Student: A tryptophan sits in a loop at the binding site of this target, a Pseudomonadota protein of the histidine phosphatase superfamily (branch 1). How does the minibinder meet it?

The target sequence is: MRHGEPQLAKGGWIAPMQMGQWIDLYNQSLIKEGGIPAECPVAALAASTIVASTAPRACSSARALGDLPFTQEAIFIEAGLPFALWKAPWLPPQAWAVIFRLLWLCGYARGSDSLTLTRQRARAAAERLVALAAKGPVLLVGHGIMNRLIGKELQALGWLARNRQGSRYWSMGVYEM

The starting binder is: HKPLTEEQKEFKRRLRKAMYELGKALKERVRKRGEESGDEKDADEIIEDFDEFKETDAQLELDSFDDFFRQNQ

Tutor: That is the target's W13, and binder residues F11, F68 and F69 gather around it. The binder's two helices also cover a hydrophobic stretch of target helix from V98 to C106, while acidic side chains pair with the target's R119, R148 and K152. All structures and binding effects here are model predictions, so experiments might show otherwise.

Student: Binder D42, in helix 2, forms a salt bridge with target R119. What does the mutation D42E do?

Tutor: Predicted affinity is about the same, so the start remains the parent sequence, the one each variant is built on and compared with. The longer glutamate finds no steady partner, which suggests this bridge contributes little.

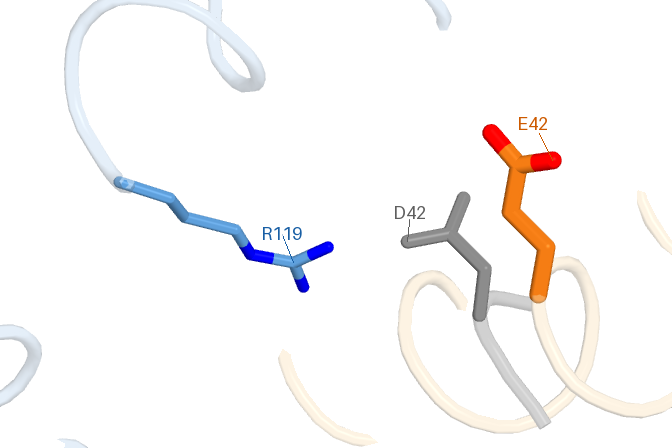
D42E near target R119, with the old side chain in gray, the new one in orange and target residues in blue. Only one of the repeated predictions is pictured each time, with dashes for its possible hydrogen bonds; the description keeps to bonds found in a majority of the models.

Student: What about R33L with E52W? In helix 1, R33 hydrogen-bonds to the backbone of target C106. In helix 2, E52 lies against target R148 and pairs with K152.

Tutor: This variant is predicted to bind more weakly and is set aside. It has no reliable pose. Leucine cannot make that side-chain hydrogen bond, and tryptophan replaces a charge with bulk, but either mutation could be responsible.

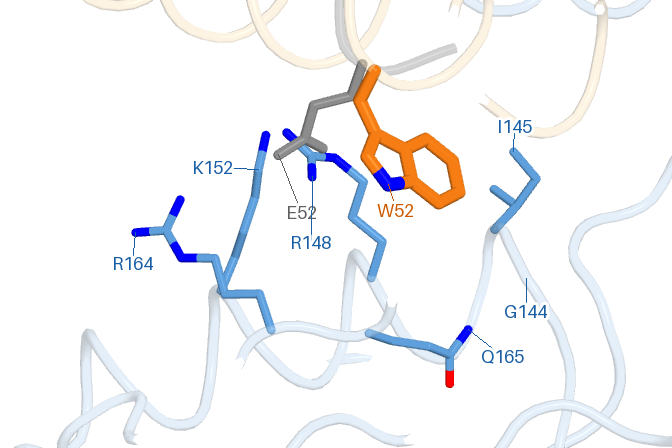
E52W with nearby target residues, including I145, R148 and K152.

Student: F11, in helix 1, rests against target W13 and L91. How does F11Y fare?

Tutor: Predicted affinity decreases, so F11 stays. The binder cannot be placed with confidence, but the added hydroxyl may be poorly accommodated among nonpolar neighbors.

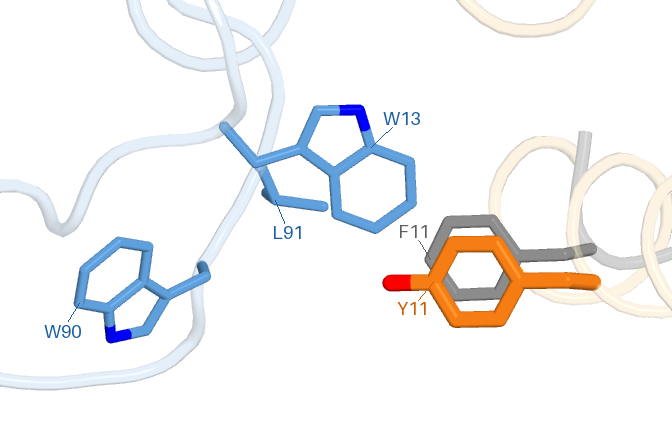
F11Y beside target W13, W90 and L91.

Student: G23, also in helix 1, only grazes target L102. What happens with G23I?

Tutor: The variant is predicted to bind more weakly, and glycine is retained. With no trustworthy pose, I can only infer that a branched side chain crowds this spot.

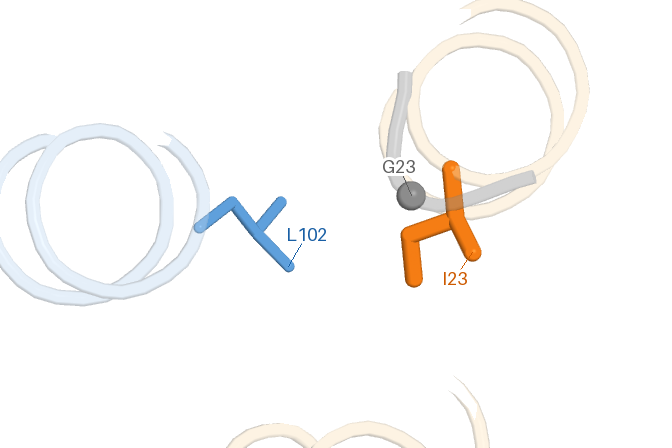
G23I next to target L102.

Student: And M19F with D49L? M19, in helix 1, contacts target V98 and I99, while D49, in helix 2, forms salt bridges with target R119 and K152.

Tutor: Predicted affinity increases greatly, and this becomes the parent sequence. F19 keeps methionine's contacts and adds target A95. L49 nestles among target L105, L115, L149 and K152, suggesting that a spot flanked by charges is largely hydrophobic. Elsewhere, binder T56 gains a hydrogen bond to target R148. Burying more nonpolar surface probably helps, though neither mutation can be credited alone.

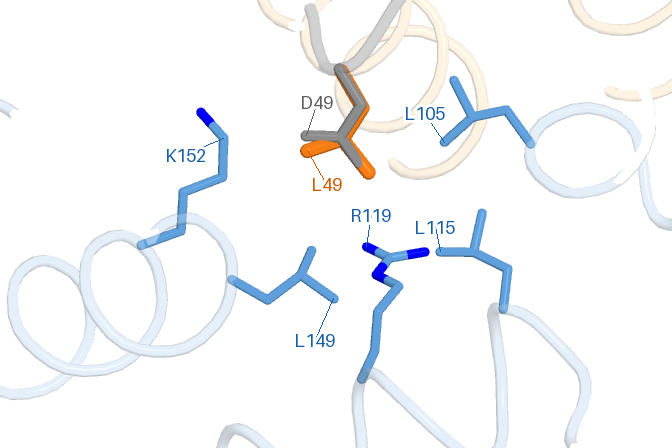
D49L among target L105, L115, R119, L149 and K152.

Student: K54, in helix 2, has no consistent contact with the target. What does K54L do?

Tutor: It is predicted to bind more tightly, so L54 joins the parent sequence. The leucine reaches target L102, probably extending the binder's cover of the hydrophobic helix.

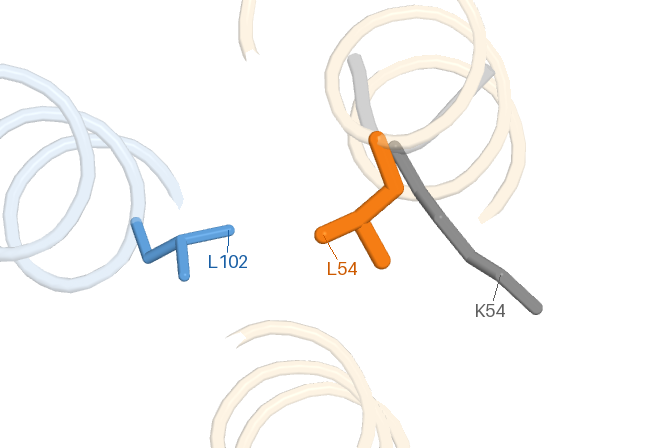
K54L beside target L102.

Student: How about L49V with F53W, both in helix 2? L49 touches target L105, L115, L149 and K152, and F53 touches target V98, R101, L102, L105 and I145.

Tutor: Predicted affinity decreases sharply, and both mutations are dropped. V49 no longer reaches target L105 or L115, and W53 also loses L105. Valine may be too short and tryptophan too bulky for close packing, but their effects cannot be separated.

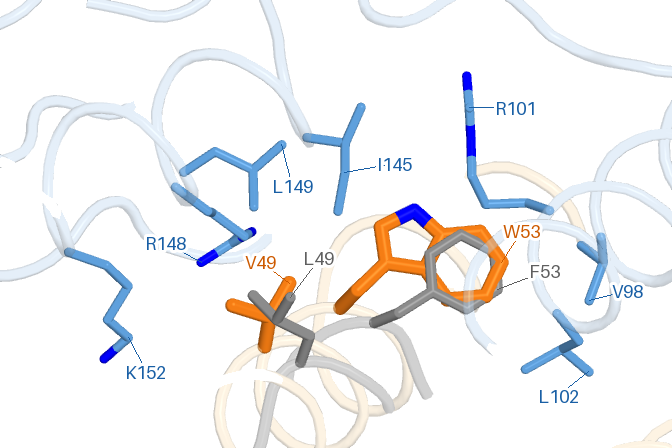
L49V and F53W with target residues including V98, L102, I145 and L149.

Student: Nearby, binder F50 lies against target L102, L105 and C106. What comes of F50I?

Tutor: There is little change in predicted affinity, so the parent sequence stands. Isoleucine retains only the contact with target L105, which suggests the ring's wider reach is dispensable.

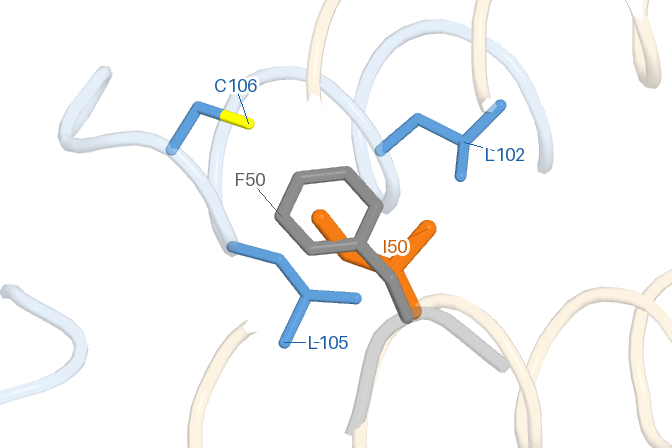
F50I with target L102, L105 and C106.

Student: F65, late in helix 2, meets target P92, Q94 and A95. And F65L?

Tutor: This variant is predicted to bind more tightly and becomes the parent sequence. L65 still meets target P92 and Q94 but loses A95. The contacts do not explain the gain, though a smaller side chain may fit more easily.

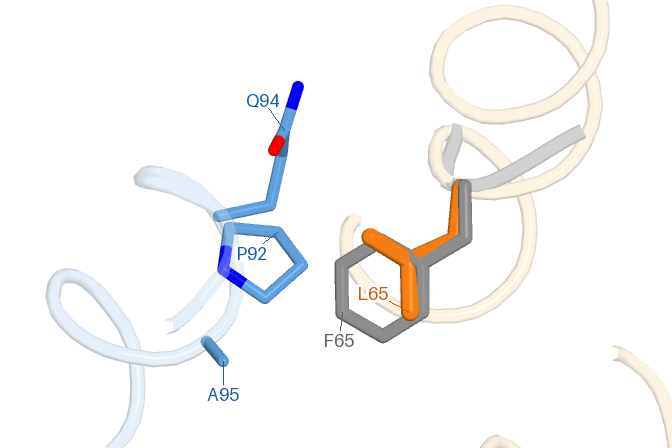
F65L against target P92, Q94 and A95.

Student: E55, in helix 2, just brushes target S167. What does reversing its charge with E55K do?

Tutor: Predicted affinity holds roughly steady, and the mutation is not kept. Lysine makes no lasting target contact, so charge here probably matters little.

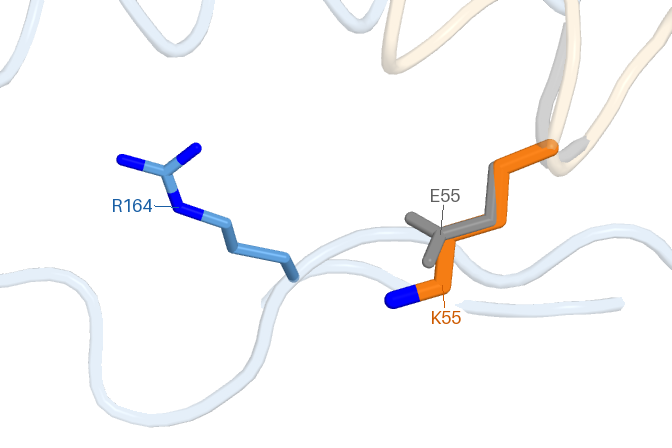
E55K shown with target R164.

Student: What does F50I do now that the parent sequence carries L65? F50 still touches target L102, L105 and C106.

Tutor: Again it is predicted to bind about as tightly, and F50 stays. As before, isoleucine touches only target L105, so either hydrophobic residue seems adequate.

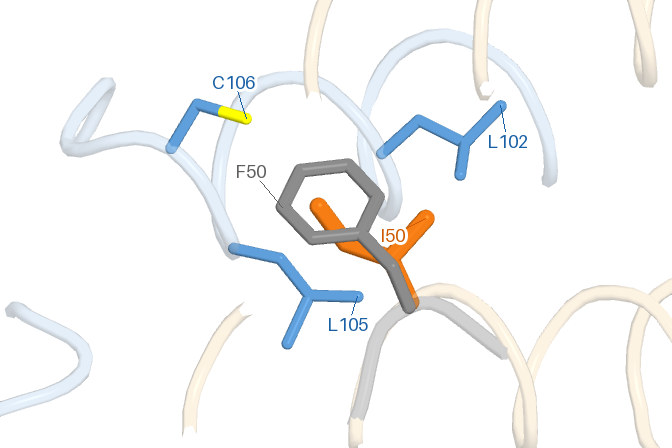
F50I beside target L102, L105 and C106.

Student: Consider L15Y with V30W, both in helix 1. L15 contacts target A95, and V30 contacts target C106.

Tutor: The pair is predicted to bind much more weakly and is discarded. Yet Y15 touches target A95, V98 and I99 and hydrogen-bonds to the A95 backbone, while W30 touches target C106 and hydrogen-bonds to the L105 backbone. Meanwhile, binder R33 loses its hydrogen bond to target C106, and binder D67 its salt bridge with target K32. One or both large rings may shift the binder, costing more than the new contacts provide.

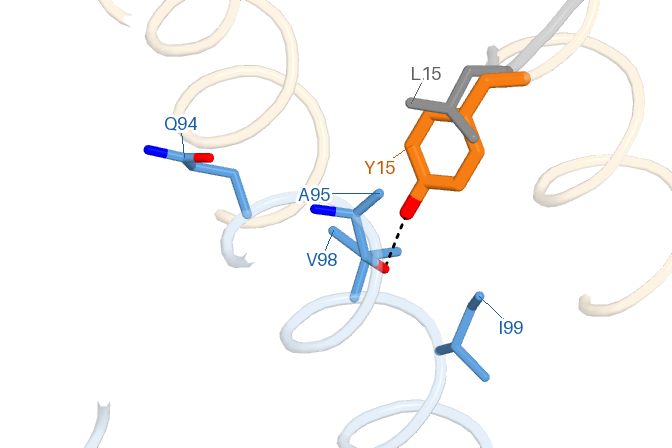
L15Y with target Q94, A95, V98 and I99.

Student: A58, in helix 2, sits against target V98. What about A58M?

Tutor: Predicted affinity is essentially unchanged, so alanine remains. Methionine also touches only V98, while contacts from binder L54 to target L102 and binder E61 to target Q94 disappear. The extra length seems to offer no net benefit.

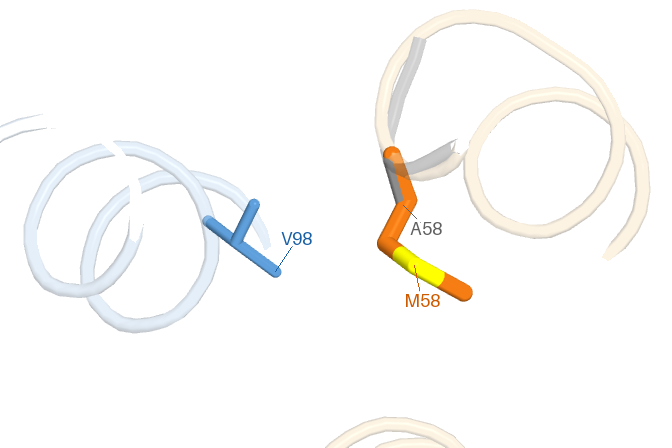
A58M next to target V98.

Student: Back at binder V30, which touches target C106, what does V30G do?

Tutor: It brings a large decrease in predicted affinity, so valine stays. No dependable pose emerges. Glycine removes the side chain and tends to destabilize helices, and either effect could explain the loss.

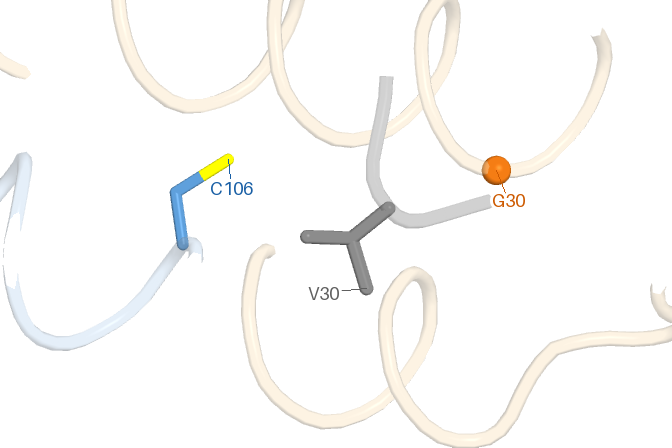
V30G near target C106, with the variant overlaid on the parent sequence's pose.

Student: What of D42L with E52I, in helix 2? D42 forms a salt bridge with target R119, and E52 forms one with target K152.

Tutor: The variant is predicted to bind about as well as the parent sequence, which is retained. L42 only skims target R119, and I52 leans on target R148. Both bridges appear expendable, although opposing effects could be canceling.

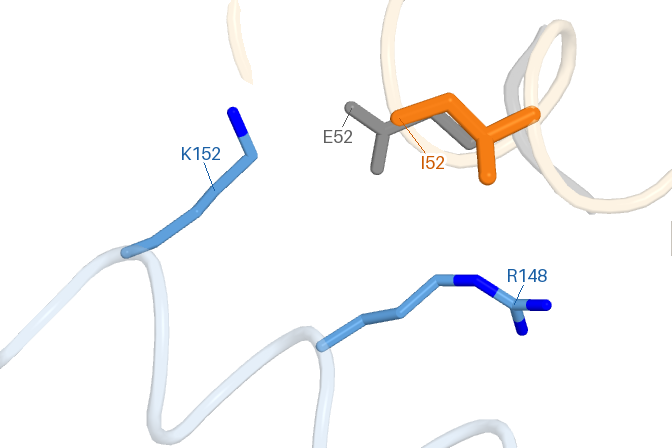
E52I with target R148 and K152.

Student: Binder F11 now contacts target W13, L91 and P92. How does F11L fare?

Tutor: Predicted affinity hardly moves, and F11 is kept. Leucine touches only target W13. Taken with F11Y, this suggests that staying nonpolar matters more here than having a ring.

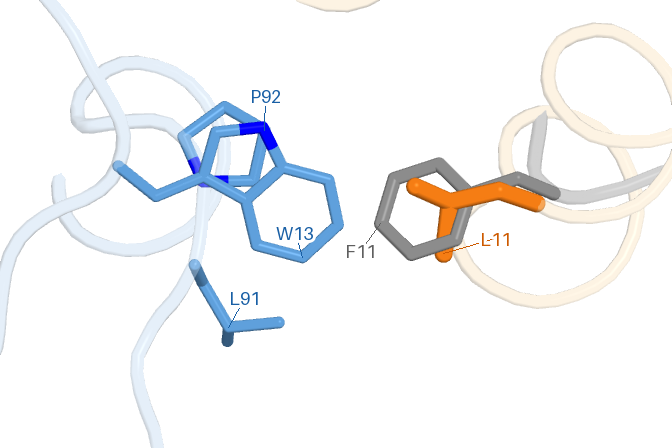
F11L beside target W13, L91 and P92.

Student: Which design comes out best overall?

Tutor: The one carrying M19F, D49L, K54L and F65L. It is predicted to bind far more tightly than the start, with a confidently modeled interface.

Its sequence is: HKPLTEEQKEFKRRLRKAFYELGKALKERVRKRGEESGDEKDADEIIELFDEFLETDAQLELDSLDDFFRQNQ

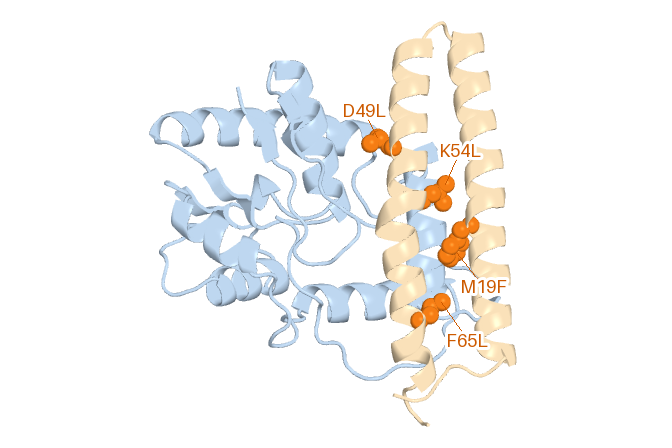
The whole final complex, with the target in pale blue, the binder in pale orange and side chains that differ from the start as orange spheres.

Student: So what does this target want from a binder?

Tutor: The predictions favor close hydrophobic cover of the target's helix around V98, L102, L105 and C106. Binder F19, L26, V30, L49, F53 and L54 supply much of it, although L26 is never varied and the evidence for F19, L49 and F53 comes from paired mutations. Binder position 50 accepts phenylalanine or isoleucine.

Near target W13 and P92, they favor phenylalanine or leucine at binder position 11 and leucine at 65, alongside the unvaried F68. Polar contacts complete the modeled interface, including binder R33 with the target's C106 backbone and binder T56 and D57 with target R148. The charges at binder positions 42, 52 and 55 seem less important.

The predictions argue against tyrosine at binder position 11, isoleucine in place of G23 and glycine at 30. They also disfavor the pairs R33L with E52W, L49V with F53W, and L15Y with V30W. Overall, they favor nonpolar side chains sized to their spot over added bulk, even when that bulk makes new contacts.